Mutating a nanobody against a Planctomycetales aspartic protease

A tryptophan, with its broad aromatic ring, is the landmark of this site on a clan AA aspartic protease from Planctomycetales. A tyrosine and an arginine on other strands add a second ring and a positive charge. Every structure here comes from a model, and every effect on binding is predicted from those structures, not measured.

Target sequence: MIGYVDEKLRALVPIRIASPGSYSFQPCWAWVDTAFNGTVVLPRSIAESLQLPMESSADAVLADGTIVAMETFRCQIEWLGGTYETQIVTNEGEYPLLGTMLLSGKCLTIDCVSRNVSIR

Starting nanobody: QVQLVESGGGLVRTGGSLRLSCAASGSIKKIVMWKWYRQAPGLQREWIATIFSDGSTNYASSVEGRFTGSRENEETVYLYLNNLEPEDTAVYYCEVIEKVTAEAYWGQGTQVTVSS

This is the structural model for those sequences.
């Protein structure tokens, strides 16, 4: 799979997203985020447009040690020829974030000179 | 509905030049990049050039220095083929990548034939 480095130096790769049980996948760019240890974080707008089912909250620990409940959603992610059913949280970003769980067992190369992003 | 039309192919002698174009029309919102490929008979399709919407370009080593890509406008790019050699004979394809969705669209290809 081939992605690119955009004008803001973000490493973007293509993914496809669907509601659980749907065969209608929506393609989009995802921003690789090696500091995120999950599968993906979706912009709220995408989660809403796909009408992703909300699940119970998951606990998150804030910087001050406070535990809060965060809303999660279920979706399917198509990535590198595989399909993953996963729970995700949302943010207000422009692109989905692609986390390290989807990079496991892969060699990611981000070349800011050629602007190529590749995975093998 | 997106329509891509490559054009500008033809027959040319060794050392000659051609200008290929890739024109996108229809429901295309924004294009992030155009990629040029070629496929010679019996060979796999080969990437040769990328033109980004910001005007930057990348080339395969096999064509660097001889081929030049440029963006005409939001919907059209050119590929200038210079110092053509018989091994450049191929069908040349344009791929357009949409900025928001990463959707790819392909043209039908244009034949380039370089005679000795």
């Amino acid at each position: 799979m081939i992605g690119y480095v955009d004008e803001k130096l973000r490493a973007l790769v293509p993914i496809r997203i669907a509601s659980p049980g749907s065969y209608s996948f929506q393609p989009c760019w995802a921003w690789v985020d090696t500091a995120f240890n999950g599968t993906v974080v979706l912009p709220r707008s995408i989660a809403e447009s796909l009408q992703l089912p909300m699940e119970s909250s998951a606990d998150a620990v804030l910087a001050d040690g406070t535990i809060v409940a965060m809303e999660t959603f279920r979706c399917q992610i198509e990535w590198l020829g595989g399909t993953y059913e996963t729970q995700i949280v949302t943010n207000e970003g422009e692109y989905p974030l692609l986390g390290t769980m989807l990079l496991s067992g892969k060699c990611l190369t981000i070349d800011c000179v050629s602007r190529n992003v590749s995975i093998r | 509905q997106v329509q891509l039309v490559e054009s500008g192919g033809g027959l040319v002698r060794t050392g000659g030049s051609l200008r290929l174009s890739c024109a996108a029309s229809g429901s295309i919102k924004k294009i992030v990049m155009w990629k040029w490929y070629r496929q010679a008979p019996g060979l796999q399709r080969e990437w040769i050039a990328t033109i980004f919407s910001d005007g930057s370009t990348n080339y395969a080593s096999s064509v660097e220095g001889r081929f030049t890509g440029s963006r005409e406008n939001e919907e059209t790019v050119y590929l200038y083929l210079n110092n053509l050699e018989p091994e450049d004979t191929a069908v040349y394809y344009c791929e357009v990548i949409e900025k928001v969705t990463a959707e790819a669209y392909w043209g039908q290809g244009t034949q380039v034939t370089v005679s000795s």

Residues are numbered sequentially along each chain, without antibody conventions. Initially, the binder's CDR1 touches target Y4 and W29, CDR2 meets Y4, S114 and R115, and CDR3 follows P27 to W29. All mutations are in the binder, and each candidate is built from and compared with the reference, the best design so far.

Candidate 1. For S56->P, I97->L and A102->V, the predicted call is worse. In the reference, S56 hydrogen-bonds to target R115, while I97 and A102 rest against target W29. Proline lacks the hydroxyl, and the other mutations reshape the surface facing the ring. The model cannot place this binder reliably, so the cause stays open.

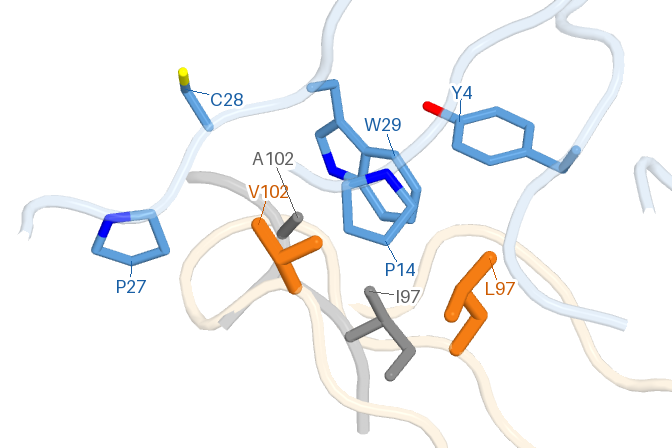
A102->V and I97->L near target Y4, P27, C28 and W29, with old side chains gray, new ones orange and target residues blue. Here and below, any dashes link polar atoms that lie close in one sampled model; the text goes by what most predictions agree on, which may be fewer bonds.

Candidate 2. The predicted effect of F52->W, S56->H and I97->P is much weaker binding. F52 lies against target Y4 and R115, where larger rings at 52 and 56 may be crowded, and proline could distort CDR3 beside target W29. No dependable pose emerges to test either idea.

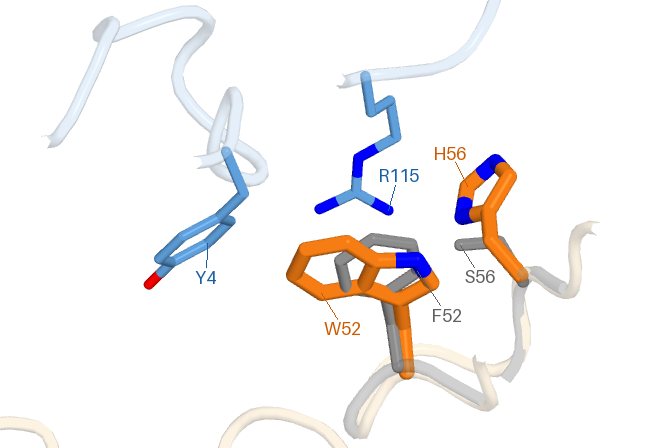
F52->W and S56->H, laid onto the reference pose, with target Y4 and R115.

Candidate 3. Versus the reference, K35->R, N58->K and E103->K are predicted to bind far better. K35 had no stable contact, whereas R35 hydrogen-bonds to the backbone of target G3, plausibly through arginine's longer reach. K58 moves its position's hydrogen bond from the target's S114 backbone to that of V113, and binder W47 settles against S114 and N116. The gain comes although position 103 leaves target P27 and binder D54 and S56 lose their bonds to R115. All three mutations enter the reference.

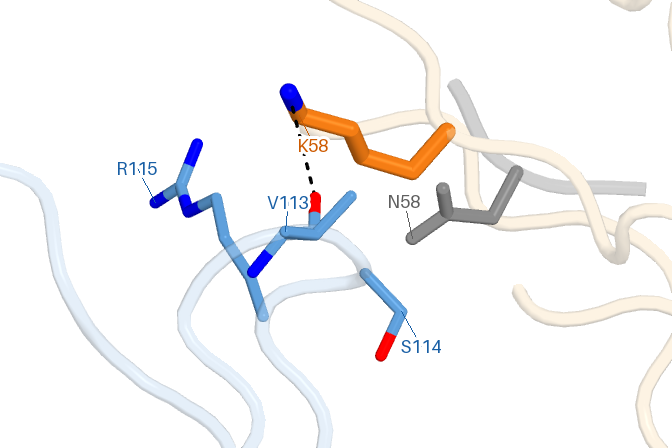
N58->K beside target V113, S114 and R115.

Candidate 4. Following V32->E and A102->L, the binder is expected to hold the target far less tightly. V32 touches target Y4, and A102 touches target P14 and W29. A charge or extra bulk could disturb these nonpolar contacts, but the new placement is uncertain.

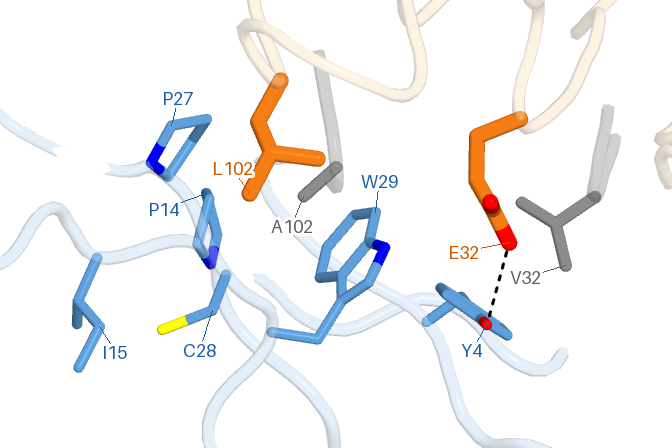
A102->L and V32->E with target Y4, P14, P27 and W29.

Candidate 5. Adding V32->E, R35->K and F52->Q should make binding much weaker, by prediction. Both 32 and 52 turn polar beside target Y4, and 35 loses the arginine that reached target G3. With no trustworthy pose, the suspects cannot be separated.

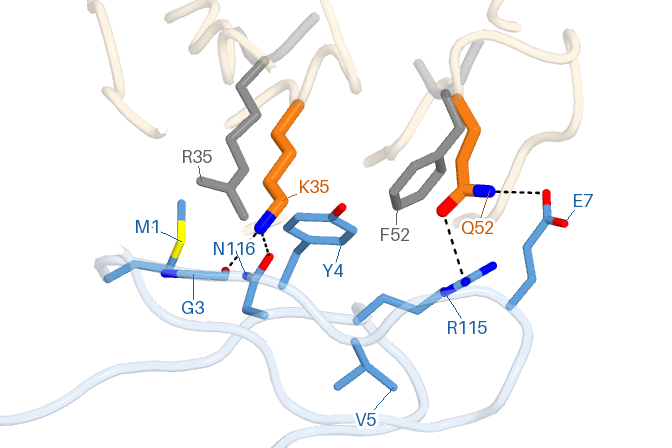
R35->K and F52->Q near target G3, Y4, R115 and N116.

Candidate 6. For R35->M, I97->L and E98->F, the computed call is far worse. Methionine cannot donate arginine's hydrogen bond to target G3. The other mutations alter residues beside target W29, which E98 only grazed. The complex is too uncertain to show new contacts.

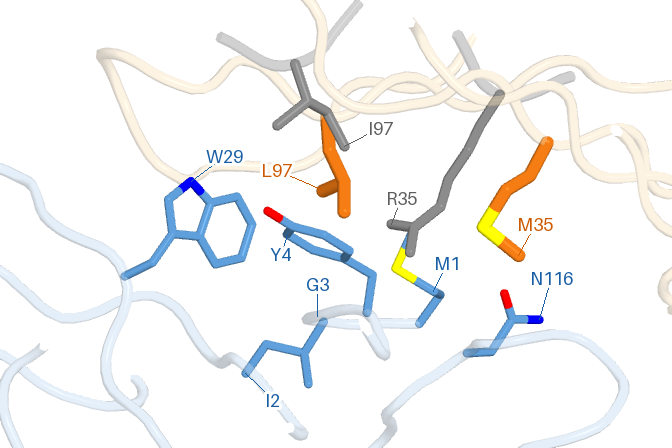
R35->M and I97->L near target G3, Y4 and W29.

Candidate 7. The predicted effect of E95->L and E98->D is stronger binding. Binder E95 had no lasting contact, but L95 meets target I2, a natural pairing of aliphatic side chains. D98 forms a backbone hydrogen bond with target W29. The pose shifts, bringing M33 against target R115 and giving R35 a hydrogen bond to N116, while K58 loses its V113 and S114 contacts and W47 leaves N116. The benefit may therefore include a better overall fit. Both mutations are kept.

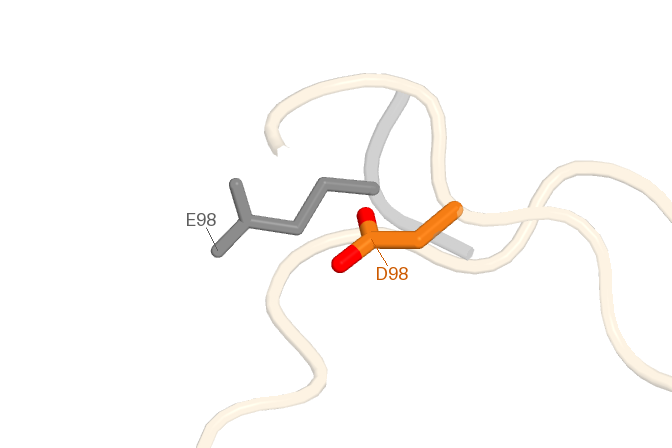
E98->D, with no target residue close enough to be drawn.

Candidate 8. Versus the reference, F52->E, L95->I and K103->M give far worse modelled binding. Glutamate might seem suited to target R115, which F52 touches, but no convincing pose appears. Isoleucine, branching nearer the backbone, could fit target I2 less well. K103 only brushed target W29.

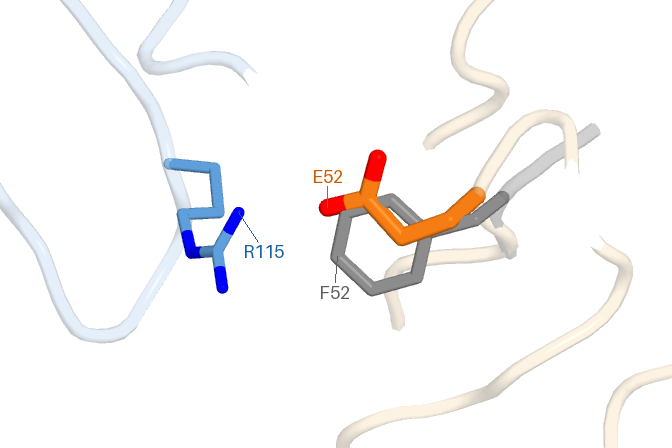
F52->E, laid onto the reference pose, with target R115.

Candidate 9. Following M33->L, R35->S and A102->L, binding is predicted to be far less tight. L33 only skims target Y4 and R115, where methionine made firm contact. S35 still bonds to target N116 but no longer to G3. L102 adds target P14 to its neighbours, yet D98 loses its backbone bond to W29. The added bulk apparently fails to repay these losses.

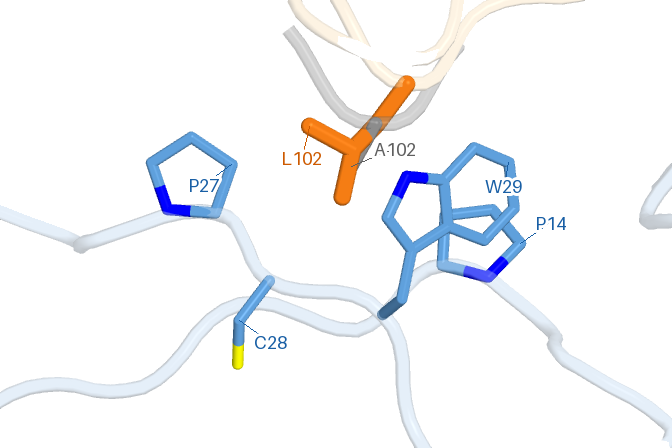
A102->L with target P14, P27, C28 and W29.

Candidate 10. Adding R35->F, T101->I and A104->F is expected to weaken binding. F35 leans on target R115 and N116 but cannot make arginine's hydrogen bonds. I101, like the threonine, scarcely meets the target, while F104 extends the contact with target I2 to M1. D98 again loses its W29 bond, so nonpolar contact seems a poor exchange for these hydrogen bonds.

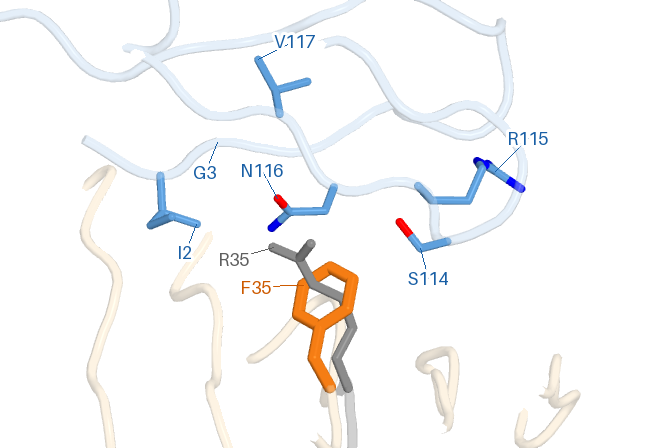
R35->F among target G3, R115 and N116.

Candidate 11. For V32->L and F52->Y, the predicted call is far worse. Both are conservative enlargements, one against target Y4 and the other against target R115. Space may be tight, although the model offers no reliable arrangement to confirm it.

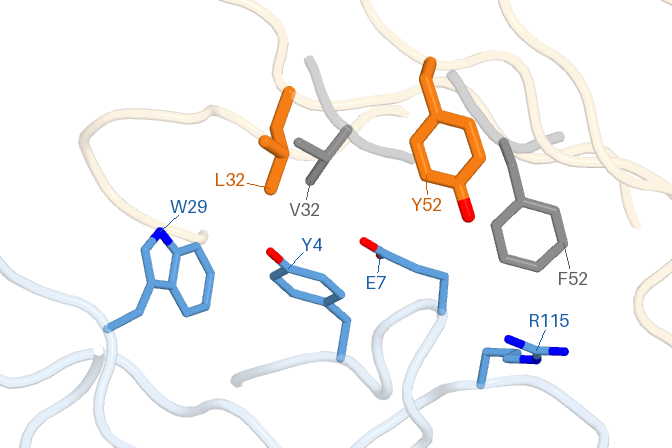
V32->L and F52->Y with target Y4 and R115.

Candidate 12. The expected effect of F52->V, T101->E and K103->R is stronger binding. V52 gives up the contact with target R115, so the ring is evidently dispensable in this combination. Position 101, formerly just brushing target P27, now joins A102 in backbone hydrogen bonding with target R16. Glutamate complements that arginine's charge, whereas R103 brings a like charge close to it. The mutations are carried forward together, with no individual credit established.

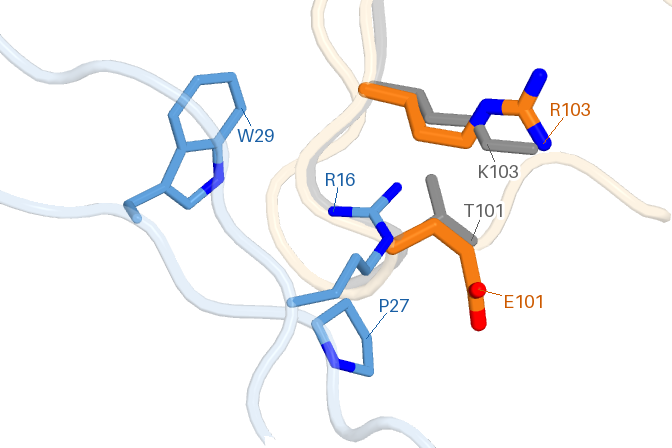
T101->E and K103->R near target R16, P27 and W29.

Candidate 13. Versus the reference, R35->K, K58->Y and I97->E are computed to bind far worse. K35 preserves arginine's bonds to target G3, R115 and N116, and Y58 adds one to R115 where lysine hardly reached the target. The contacts alone do not explain the result. One possibility is that E97, still against target Y4 and W29, pays to bury a charge where isoleucine suited the rings.

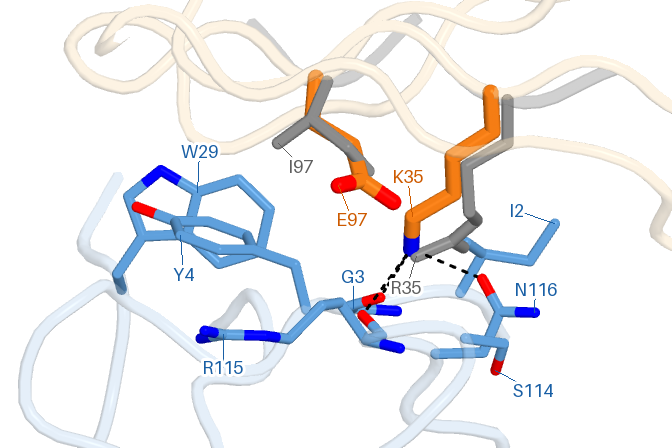
R35->K and I97->E with target G3, Y4, W29 and N116.

Candidate 14. Following R35->T, T50->L and R103->Y, the modelled binder holds less tightly. Short T35 loses all steady contact, and L50 trades a hydrogen bond to the target's S114 backbone for nonpolar contact with R115. Binder L95 and W106 also leave target I2. These losses probably outweigh removing the like charge near target R16.

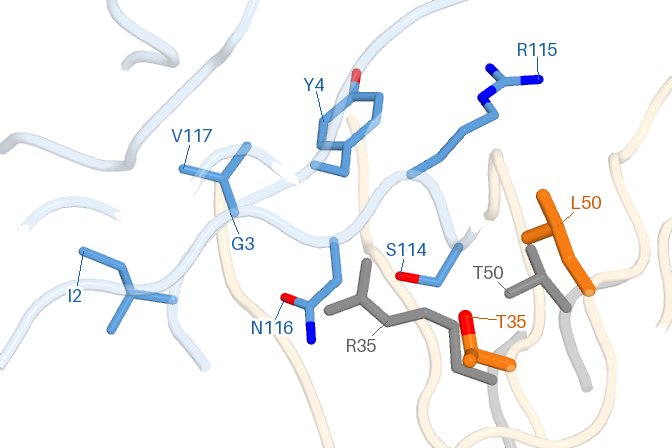
R35->T and T50->L near target G3, S114, R115 and N116.

Candidate 15. Adding L95->W and K99->L makes predicted binding much weaker. W95 touches target M1 and Y4 instead of I2. L99 loses both the backbone bond to target W29 and lysine's hydrogen bond to target Y95. The pose shifts, taking V32 off Y4 and R35 away from G3, perhaps because tryptophan is too large for leucine's place.

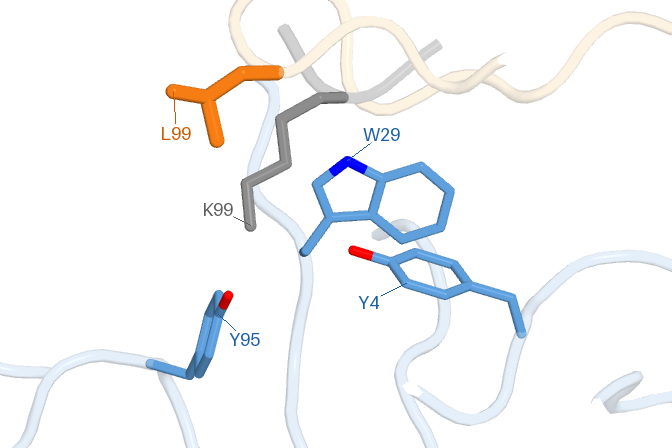
K99->L with target Y4, W29 and Y95.

Candidate 16. For R35->K, E101->T and R103->E, the modelled call is far worse. E103 replaces the like-charge pairing with a salt bridge to target R16, and T101 keeps the backbone bond there. K35 retains target R115 and N116 but misses G3. That loss or the removal of the charge at 101 may matter, though the contacts hardly account for so large a drop.

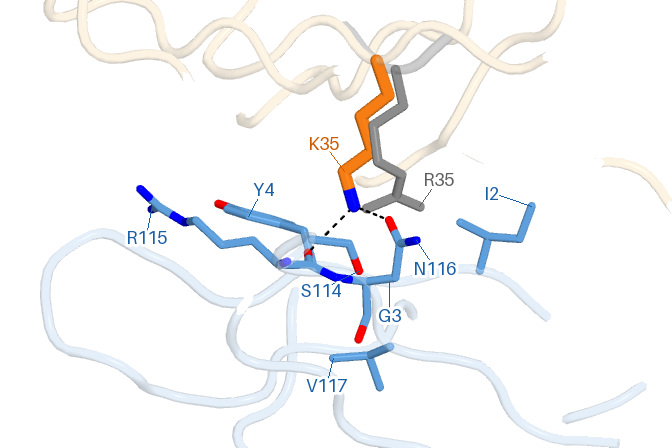
R35->K beside target G3, R115 and N116.

Candidate 17. The computed effect of I97->V, D98->L and A102->G is far weaker binding. Valine and glycine trim the surface presented to target W29, and leucine replaces a residue whose backbone bonds to it. Glycine may also loosen CDR3, but the pose is unresolved.

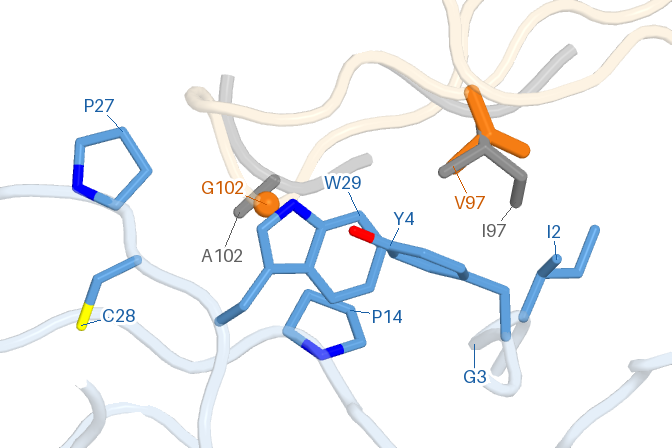
A102->G and I97->V with target Y4, P27, C28 and W29.

Candidate 18. Versus the reference, K99->H, A102->G and A104->L are predicted to bind far worse. H99 touches target W29 without lysine's hydrogen bonds. G102 loses the bond to target R16 and most of alanine's close fit, while L104 leaves target I2 for M1, G3 and W29. The binder shifts, and V32 and M33 come off Y4, suggesting that changes in CDR3 can unseat CDR1.

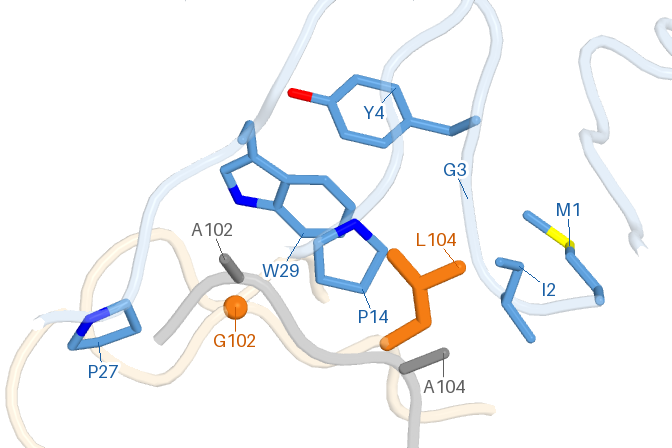
A102->G and A104->L near target I2, Y4, P27 and W29.

Candidate 12 is the best design overall, with a confidently modelled interface and predicted binding far better than at the start. It carries K35->R, F52->V, N58->K, E95->L, E98->D, T101->E and E103->R.

Final nanobody: QVQLVESGGGLVRTGGSLRLSCAASGSIKKIVMWRWYRQAPGLQREWIATIVSDGSTKYASSVEGRFTGSRENEETVYLYLNNLEPEDTAVYYCLVIDKVEARAYWGQGTQVTVSS

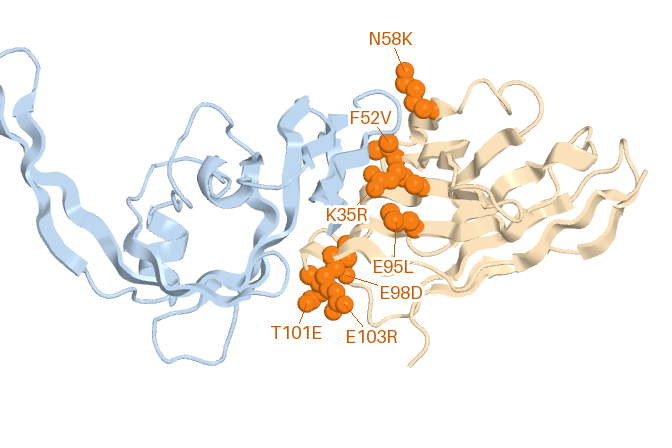
The final complex, with the target pale blue, the binder pale orange and side chains that differ from the start as orange spheres.

The predictions favor nonpolar side chains of modest size against this target's hydrophobic residues: binder V32, M33 and I97 on Y4, I97 and A102 on W29, and L95 and A104 on I2, where framework W106 also rests. They favor arginine at binder 35, long enough to bond with target G3, R115 and N116, supported by the T50 hydroxyl and W47 ring near S114. They also favor a CDR3 whose backbone bonds to target W29 through D98 and K99, and to R16 through E101 and A102, with K99 also reaching target Y95.

Candidates with a charge at binder 32 or 97, extra bulk at 95, 102 or 104, glycine at 102, or any replacement of R35 all have poorer predicted binding. No mutation was tried alone, so these are patterns to avoid with that uncertainty in mind. The models appear to reward preserving the overall fit more than adding a salt bridge to either target arginine.